User: The target is a bacterial integrase domain-containing protein: AKIEEIAQTDAHVAIQLKLEAAFGLRAKESWRLRPARDLLPSGYLHVQDGTKGGRPRQVLIEFNWQYDLLAEAAELAACTNPERGSLIPATYTQVQWRRRFYTVLEKHAVTKRGDGVTAHGLRHQFLQQMYQRLTGEQAAIKG

The starting minibinder is: MRIERKFRQMDEIADELEAIMRGPASPRTVLEAYALRIELIYLISYLRVYAGEESRPRVEAAEAVAREIKAWLDRQEARRRAQ

In silico complex, binder last:
Amino acid sequence: AKIEEIAQTDAHVAIQLKLEAAFGLRAKESWRLRPARDLLPSGYLHVQDGTKGGRPRQVLIEFNWQYDLLAEAAELAACTNPERGSLIPATYTQVQWRRRFYTVLEKHAVTKRGDGVTAHGLRHQFLQQMYQRLTGEQAAIKG
Amino acid sequence: MRIERKFRQMDEIADELEAIMRGPASPRTVLEAYALRIELIYLISYLRVYAGEESRPRVEAAEAVAREIKAWLDRQEARRRAQ
Repeated sequence: AKIEEIAQTDAHVAIQLKLEAAFGLRAKESWRLRPARDLLPSGYLHVQDGTKGGRPRQVLIEFNWQYDLLAEAAELAACTNPERGSLIPATYTQVQWRRRFYTVLEKHAVTKRGDGVTAHGLRHQFLQQMYQRLTGEQAAIKG
Repeated sequence: MRIERKFRQMDEIADELEAIMRGPASPRTVLEAYALRIELIYLISYLRVYAGEESRPRVEAAEAVAREIKAWLDRQEARRRAQ
């Protein structure tokens, strides 16, 4: 799928797109998320960096695969930005990361319109795959 | 100092996760386990990069706990969906 192809080019971009889909994050929110800090033991993700109007919010975490995604994100953040723990690699400013993020999307023909797949479409495709996996697991258990 | 603090945090989280696995599962302890596991993974990954080879067994012990709690959480999810 397109997101797996994107991951071969840039693992951060791929994870950030998945986080946008999984938690309804804006792009800047997905770049700046600090998974180890922002996951609350209450079962909510505290979305506080990059928000519209600067206002934080809490997003309910409903599914085991969302926790798996956050674990993957935390591992990546520790490797590339260990001091801050965010999903922008430490070697990039936010301005530089915005450029990189959209350059990678353009390379993979992710567009706002026209012939390519939109970022919205990619997020929908990812969610459909996760829902299919969840449904398939239930069918296998029931037998 | 910073490395030492992170090792203490890793060990404390691993101990807490082991205690959760020994006790009865509840919605609250399942949520706590999810959060603690993600923090543990972050610390393990950090320490793999920044700690010396002499610390390797300590990191590996925490990695085992991270795998064990994942299996425990998967069992709780399976039980929840069966209900």

All structures and binding effects here are computed predictions, not measurements.

Would Y42N+Y46E strengthen the binder's grip? Its Y42 rests against target A36, A74, A78 and G85 and hydrogen-bonds to the P82 backbone, while its Y46 touches target P82 and hydrogen-bonds to E83.

Reply: No, the predicted grip is far weaker, and no reliable pose emerges. Losing both rings and putting a negative charge near target E83 may each contribute.

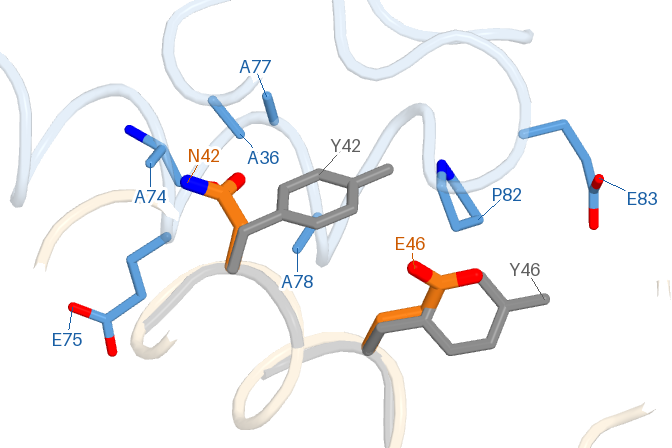
Y42N+Y46E overlaid on the earlier pose near target A78, P82 and E83, with old side chains gray, new ones orange and target residues blue. Dashes in these pictures mark polar contacts in a single prediction; the discussion ignores those that don't recur across predictions.

User: Binder L31 only grazes target P41, S42, G43 and Y67. Does L31N improve on the parent sequence?

Reply: Yes, predicted binding improves greatly, and this candidate becomes the parent sequence. N31 sits against target S42 and G43 and hydrogen-bonds to the S42 backbone. A polar amide probably suits this loop better than a loosely placed hydrophobic group.

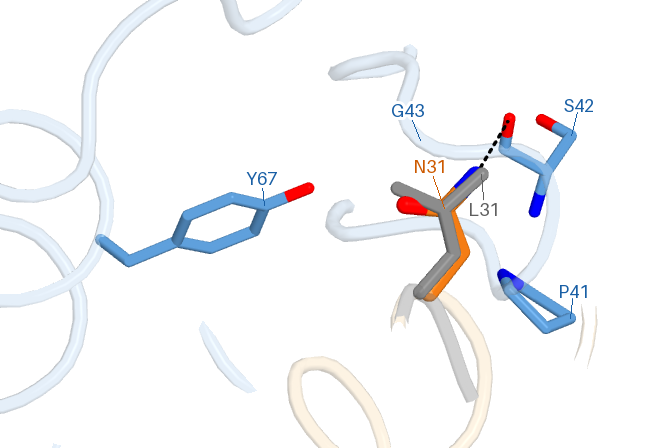
L31N beside target P41, S42, G43 and Y67.

User: Binder I41 leans on target E75. Should I41Y be avoided?

Reply: Yes, computed binding drops sharply. The binder has no dependable placement, perhaps because tyrosine is too bulky here.

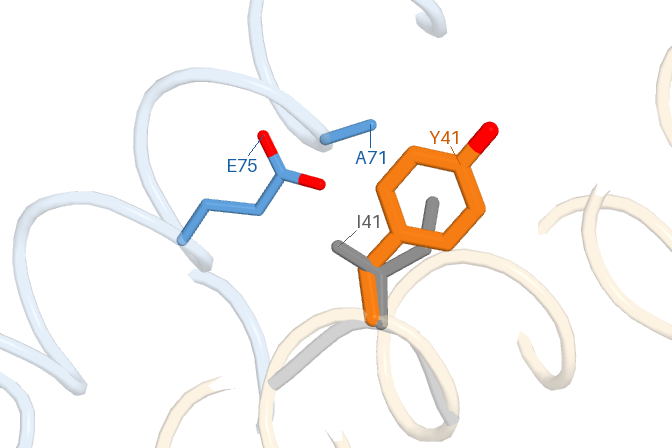
I41Y beside target A71 and E75.

User: Binder Y34 hydrogen-bonds to target N64 and touches Y67. Would binding suffer with Y34T?

Reply: Yes, it is predicted to suffer badly, with no clear pose. Threonine is probably too short to bridge those two residues.

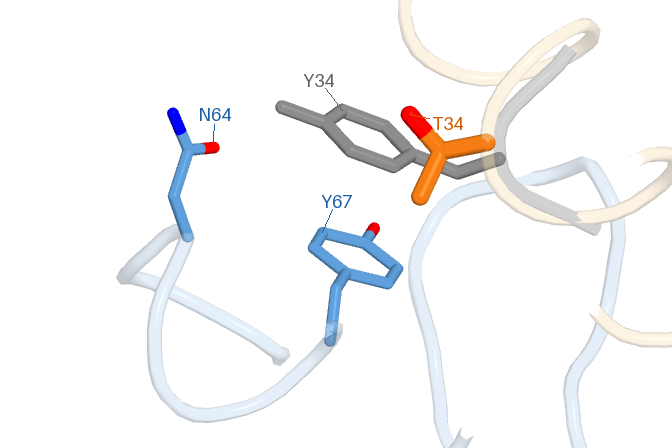
Y34T beside target N64 and Y67.

User: Binder Y42 now touches target A77 along with its earlier partners. Is binding enhanced by Y42H?

Reply: No, modelled binding is diminished. H42 keeps only target A36 and A78 and loses the bond to the P82 backbone. A more polar ring may be a poor match for this alanine-rich patch.

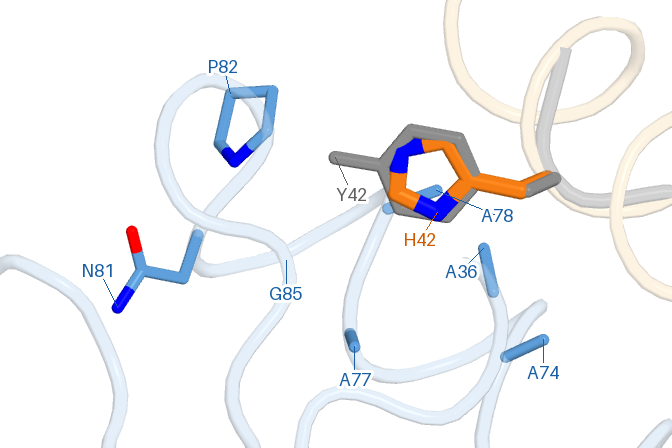
Y42H among target A36, A74, A77, A78 and P82.

User: Binder N31 holds the target loop at S42 and G43. Would N31A strengthen the grip?

Reply: No, the predicted grip weakens greatly. A31 merely brushes target P41, G43 and Y67. Both alanine and leucine fall well short of asparagine, suggesting that its hydrogen bond matters.

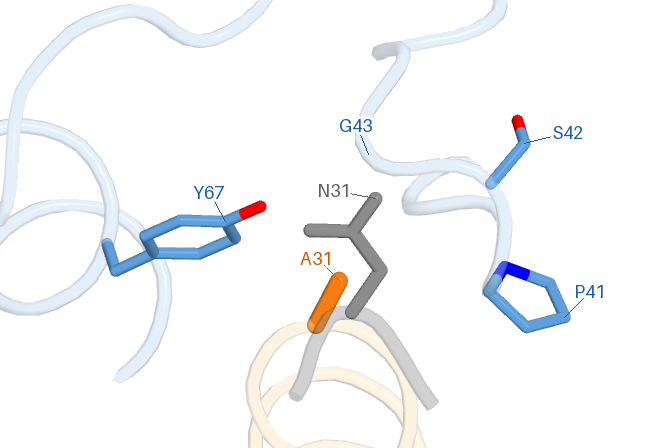
N31A beside target P41, S42, G43 and Y67.

User: R2, in the binder's first helix, forms a salt bridge with target E83. Does R2F bind better than the parent sequence?

Reply: No, computed binding declines. F2 finds no lasting contact, and binder Y42 loses target A77. An aromatic ring seems a poor partner for the acidic side chain.

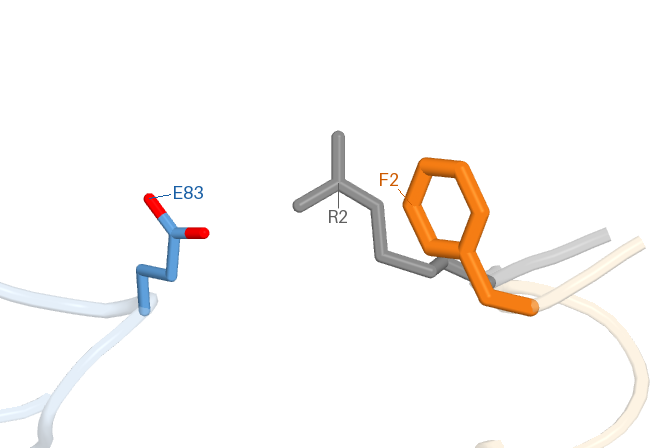
R2F near target E83.

User: Should R2P+D74E be avoided? Binder R2 pairs with target E83, and D74, in the binder's third helix, just reaches target N64.

Reply: Yes, predicted binding drops. Neither new residue engages the target steadily. The lost salt bridge or proline's effect on the helix could be responsible, but so could D74E.

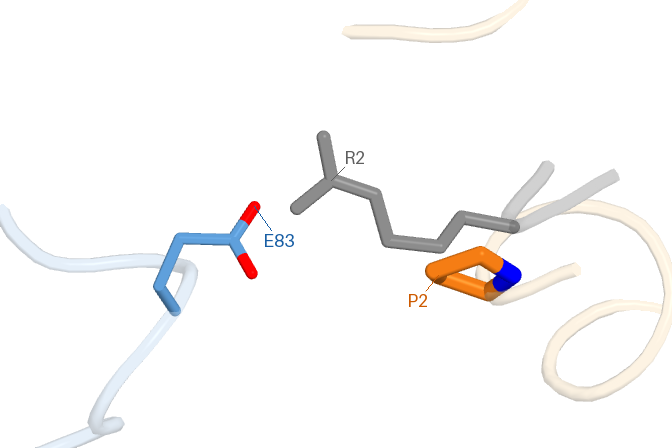
The R2P edit near target E83.

User: Binder I38 nestles against target L39, L70 and A71, and binder Y50 against target P82. Would binding suffer with I38V+Y50F?

Reply: No, it is expected to improve, and both edits enter the parent sequence. V38 and F50 keep the same partners, while binder S45 regains a contact with target E75. Valine may fit the hydrophobic patch more comfortably, or phenylalanine may suit the proline better, but neither edit is tested alone.

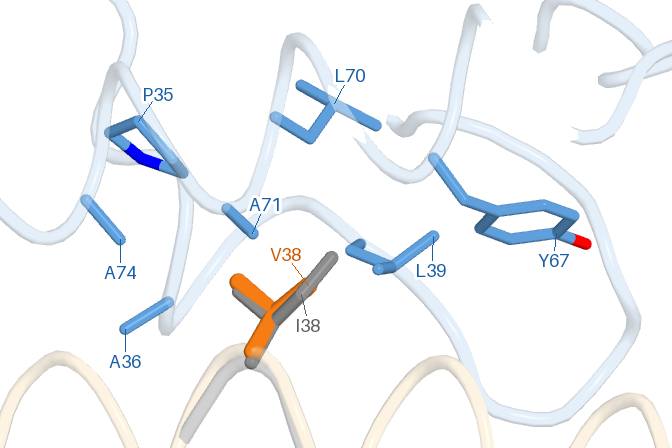
The I38V edit among target L39, Y67, L70 and A71.

User: Binder A35 lies against target L39 and P41. Does A35L enhance binding?

Reply: No, predicted binding is greatly diminished. L35 keeps both partners and adds target Y67, and new polar contacts form elsewhere, although binder N31 loses target G43. The contacts do not readily explain so large a decline; crowding is one possibility.

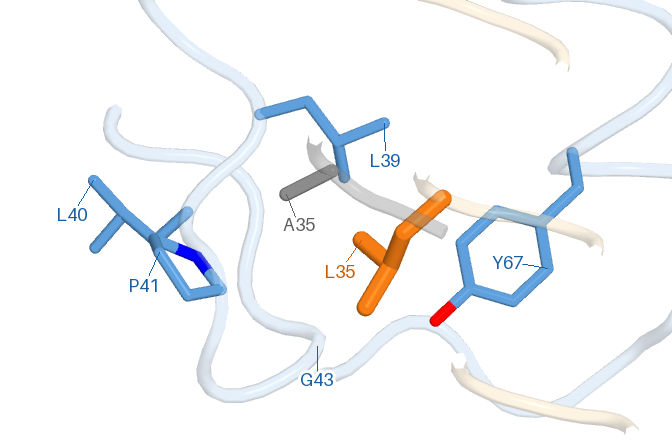
A35L beside target L39, P41, G43 and Y67.

User: Binder Y34 now rests on target Y67 without its bond to N64. Would Y34H strengthen the grip?

Reply: Yes, the modelled grip strengthens, and Y34H joins the parent sequence. H34 keeps target Y67 and hydrogen-bonds to N64. Binder R37 gains a salt bridge to target D68, while binder E77 and the L73 backbone gain hydrogen bonds to target N64. A compact ring may let these neighbours settle in while offering the reach that threonine lacks.

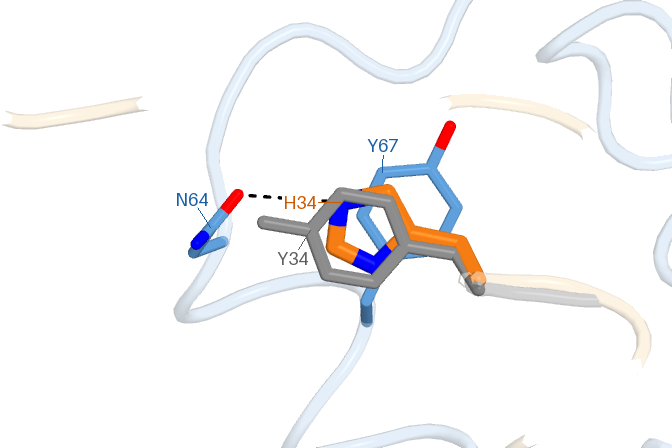
Y34H beside target N64 and Y67.

User: Binder Y42 still covers the target's alanine patch and bonds to the P82 backbone. Compared with the parent sequence, does Y42D improve binding?

Reply: No, predicted binding declines steeply. The binder takes a different pose, with D42 touching target N64 and hydrogen-bonding to the backbone of N64 and W65. The nonpolar patch probably cannot accommodate a buried charge.

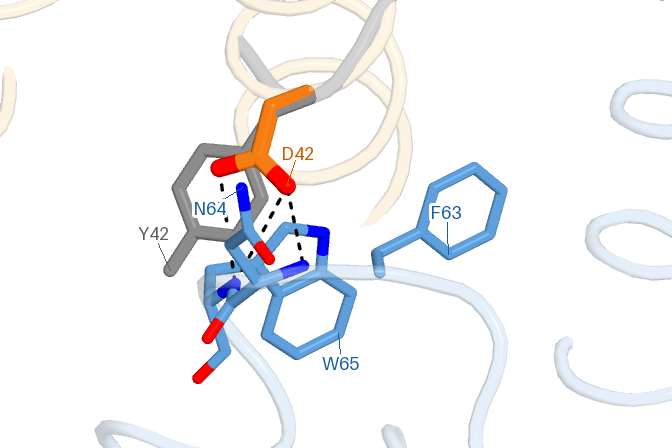
Y42D near target F63, N64 and W65, with the old binder overlaid on the new pose.

User: Binder R37 pairs with target D68. Should R37V be avoided?

Reply: Yes, computed binding drops heavily. V37 makes no stable contact and the pose shifts, separating binder A35 from target L39 and binder K70 from target D68. The arginine may help hold the helices in position.

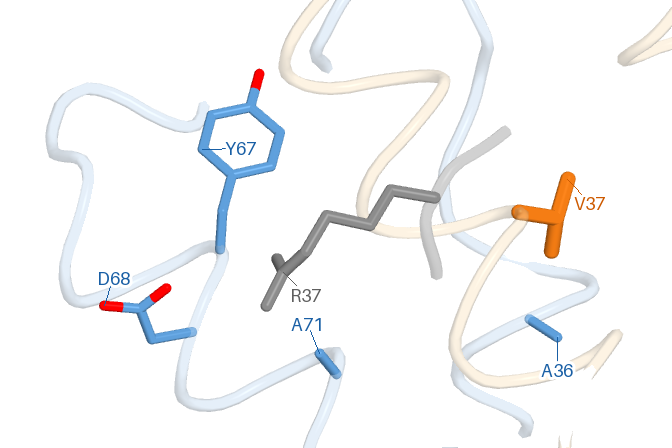
R37V near target Y67, D68 and A71.

User: Binder Y42 spans the target's alanine patch, and binder S45 touches target E75. Would binding suffer with Y42A+S45G?

Reply: No, it is predicted to hold steady, and the parent sequence stays unchanged. A42 touches only target A74, and G45 skims target E75 and C79. Elsewhere, binder I41 meets target A71, binder V49 meets target C79, and binder R48 forms a salt bridge with target E75. These gains may offset the missing ring, while alanine keeps the patch nonpolar.

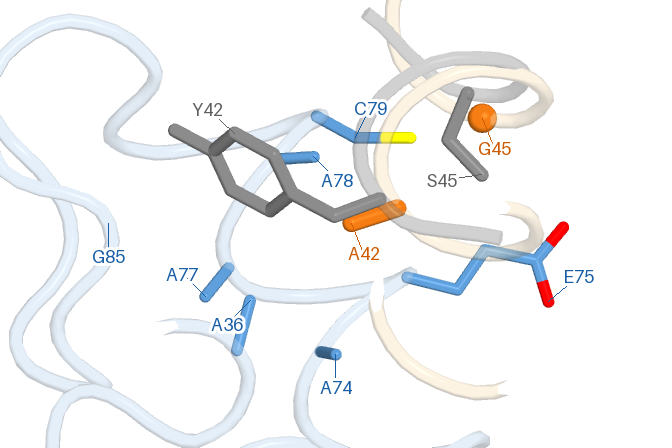
Y42A+S45G among target A74, E75, A78 and C79.

User: Binder R2 pairs with target E83, and binder I41 leans on target E75. Is binding enhanced by R2M+I41V?

Reply: No, modelled binding is essentially unaltered, so this candidate is not carried forward. V41 still reaches target E75, while M2 has no regular partner. Either the salt bridge is dispensable or valine compensates for its loss.

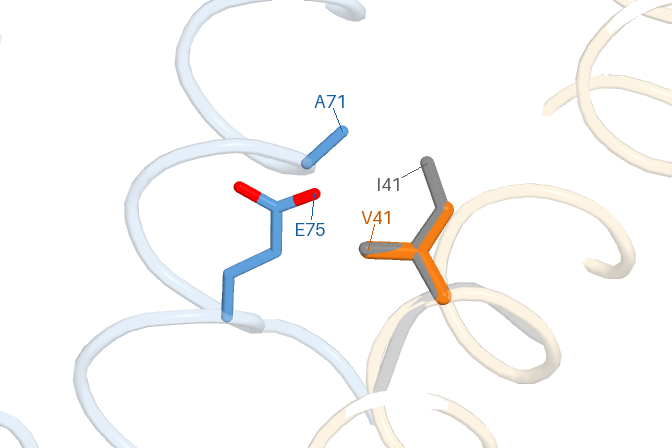
The I41V edit beside target A71 and E75.

User: Would R37Q, at the binder's salt bridge with target D68, strengthen the grip?

Reply: No, the predicted grip weakens. Q37 has no persistent contact with the target. Glutamine is long and polar but neutral, so together with R37V this suggests that the positive charge matters.

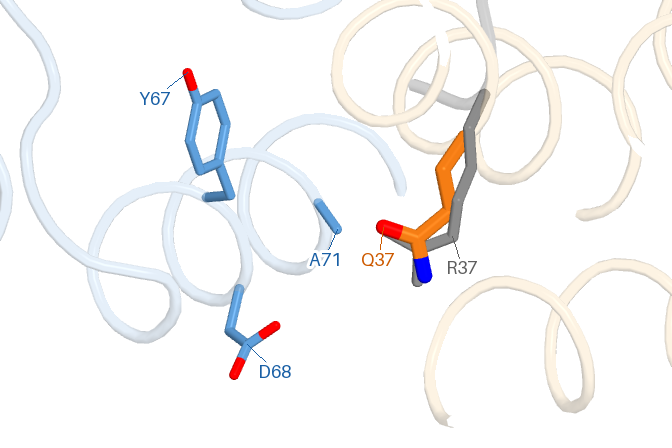
R37Q near target Y67, D68 and A71.

User: Which candidate is best overall?

Reply: The one carrying L31N+Y34H+I38V+Y50F, which has a confidently modelled interface and is predicted to bind far better than the start.

Its sequence is: MRIERKFRQMDEIADELEAIMRGPASPRTVNEAHALRVELIYLISYLRVFAGEESRPRVEAAEAVAREIKAWLDRQEARRRAQ

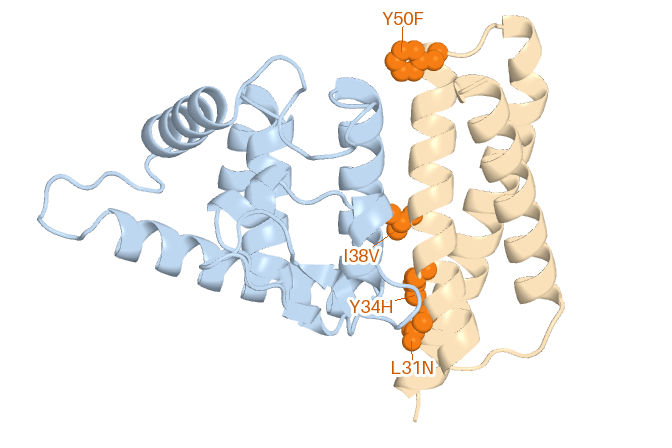
The final complex, with the target pale blue, the binder pale orange and the side chains changed by L31N+Y34H+I38V+Y50F as orange spheres.

User: What does this target want from a binder?

Reply: The predictions favor an interface carried by the binder's second helix, with polar anchors toward one end: asparagine at 31 for the target S42 backbone, histidine at 34 for target N64 and Y67, and arginine at 37 for target D68. The third helix supports these, with binder K70 at target D68 and binder L73, D74 and E77 at target N64.

Along the middle of the second helix, they favor modest nonpolar side chains: alanine at 35, valine at 38, and isoleucine or perhaps valine at 41. Farther on, binder Y42 covers the target's alanine patch, and binder Y46 and F50 rest on target P82. The support for V38 and F50 comes only as a pair, and Y42 can give way to alanine when S45G accompanies it.

The predictions argue against extra bulk at binder positions 35 and 41, nonpolar residues at 31, threonine at 34, losing the charge at 37, phenylalanine in place of R2, and histidine or especially aspartate at 42.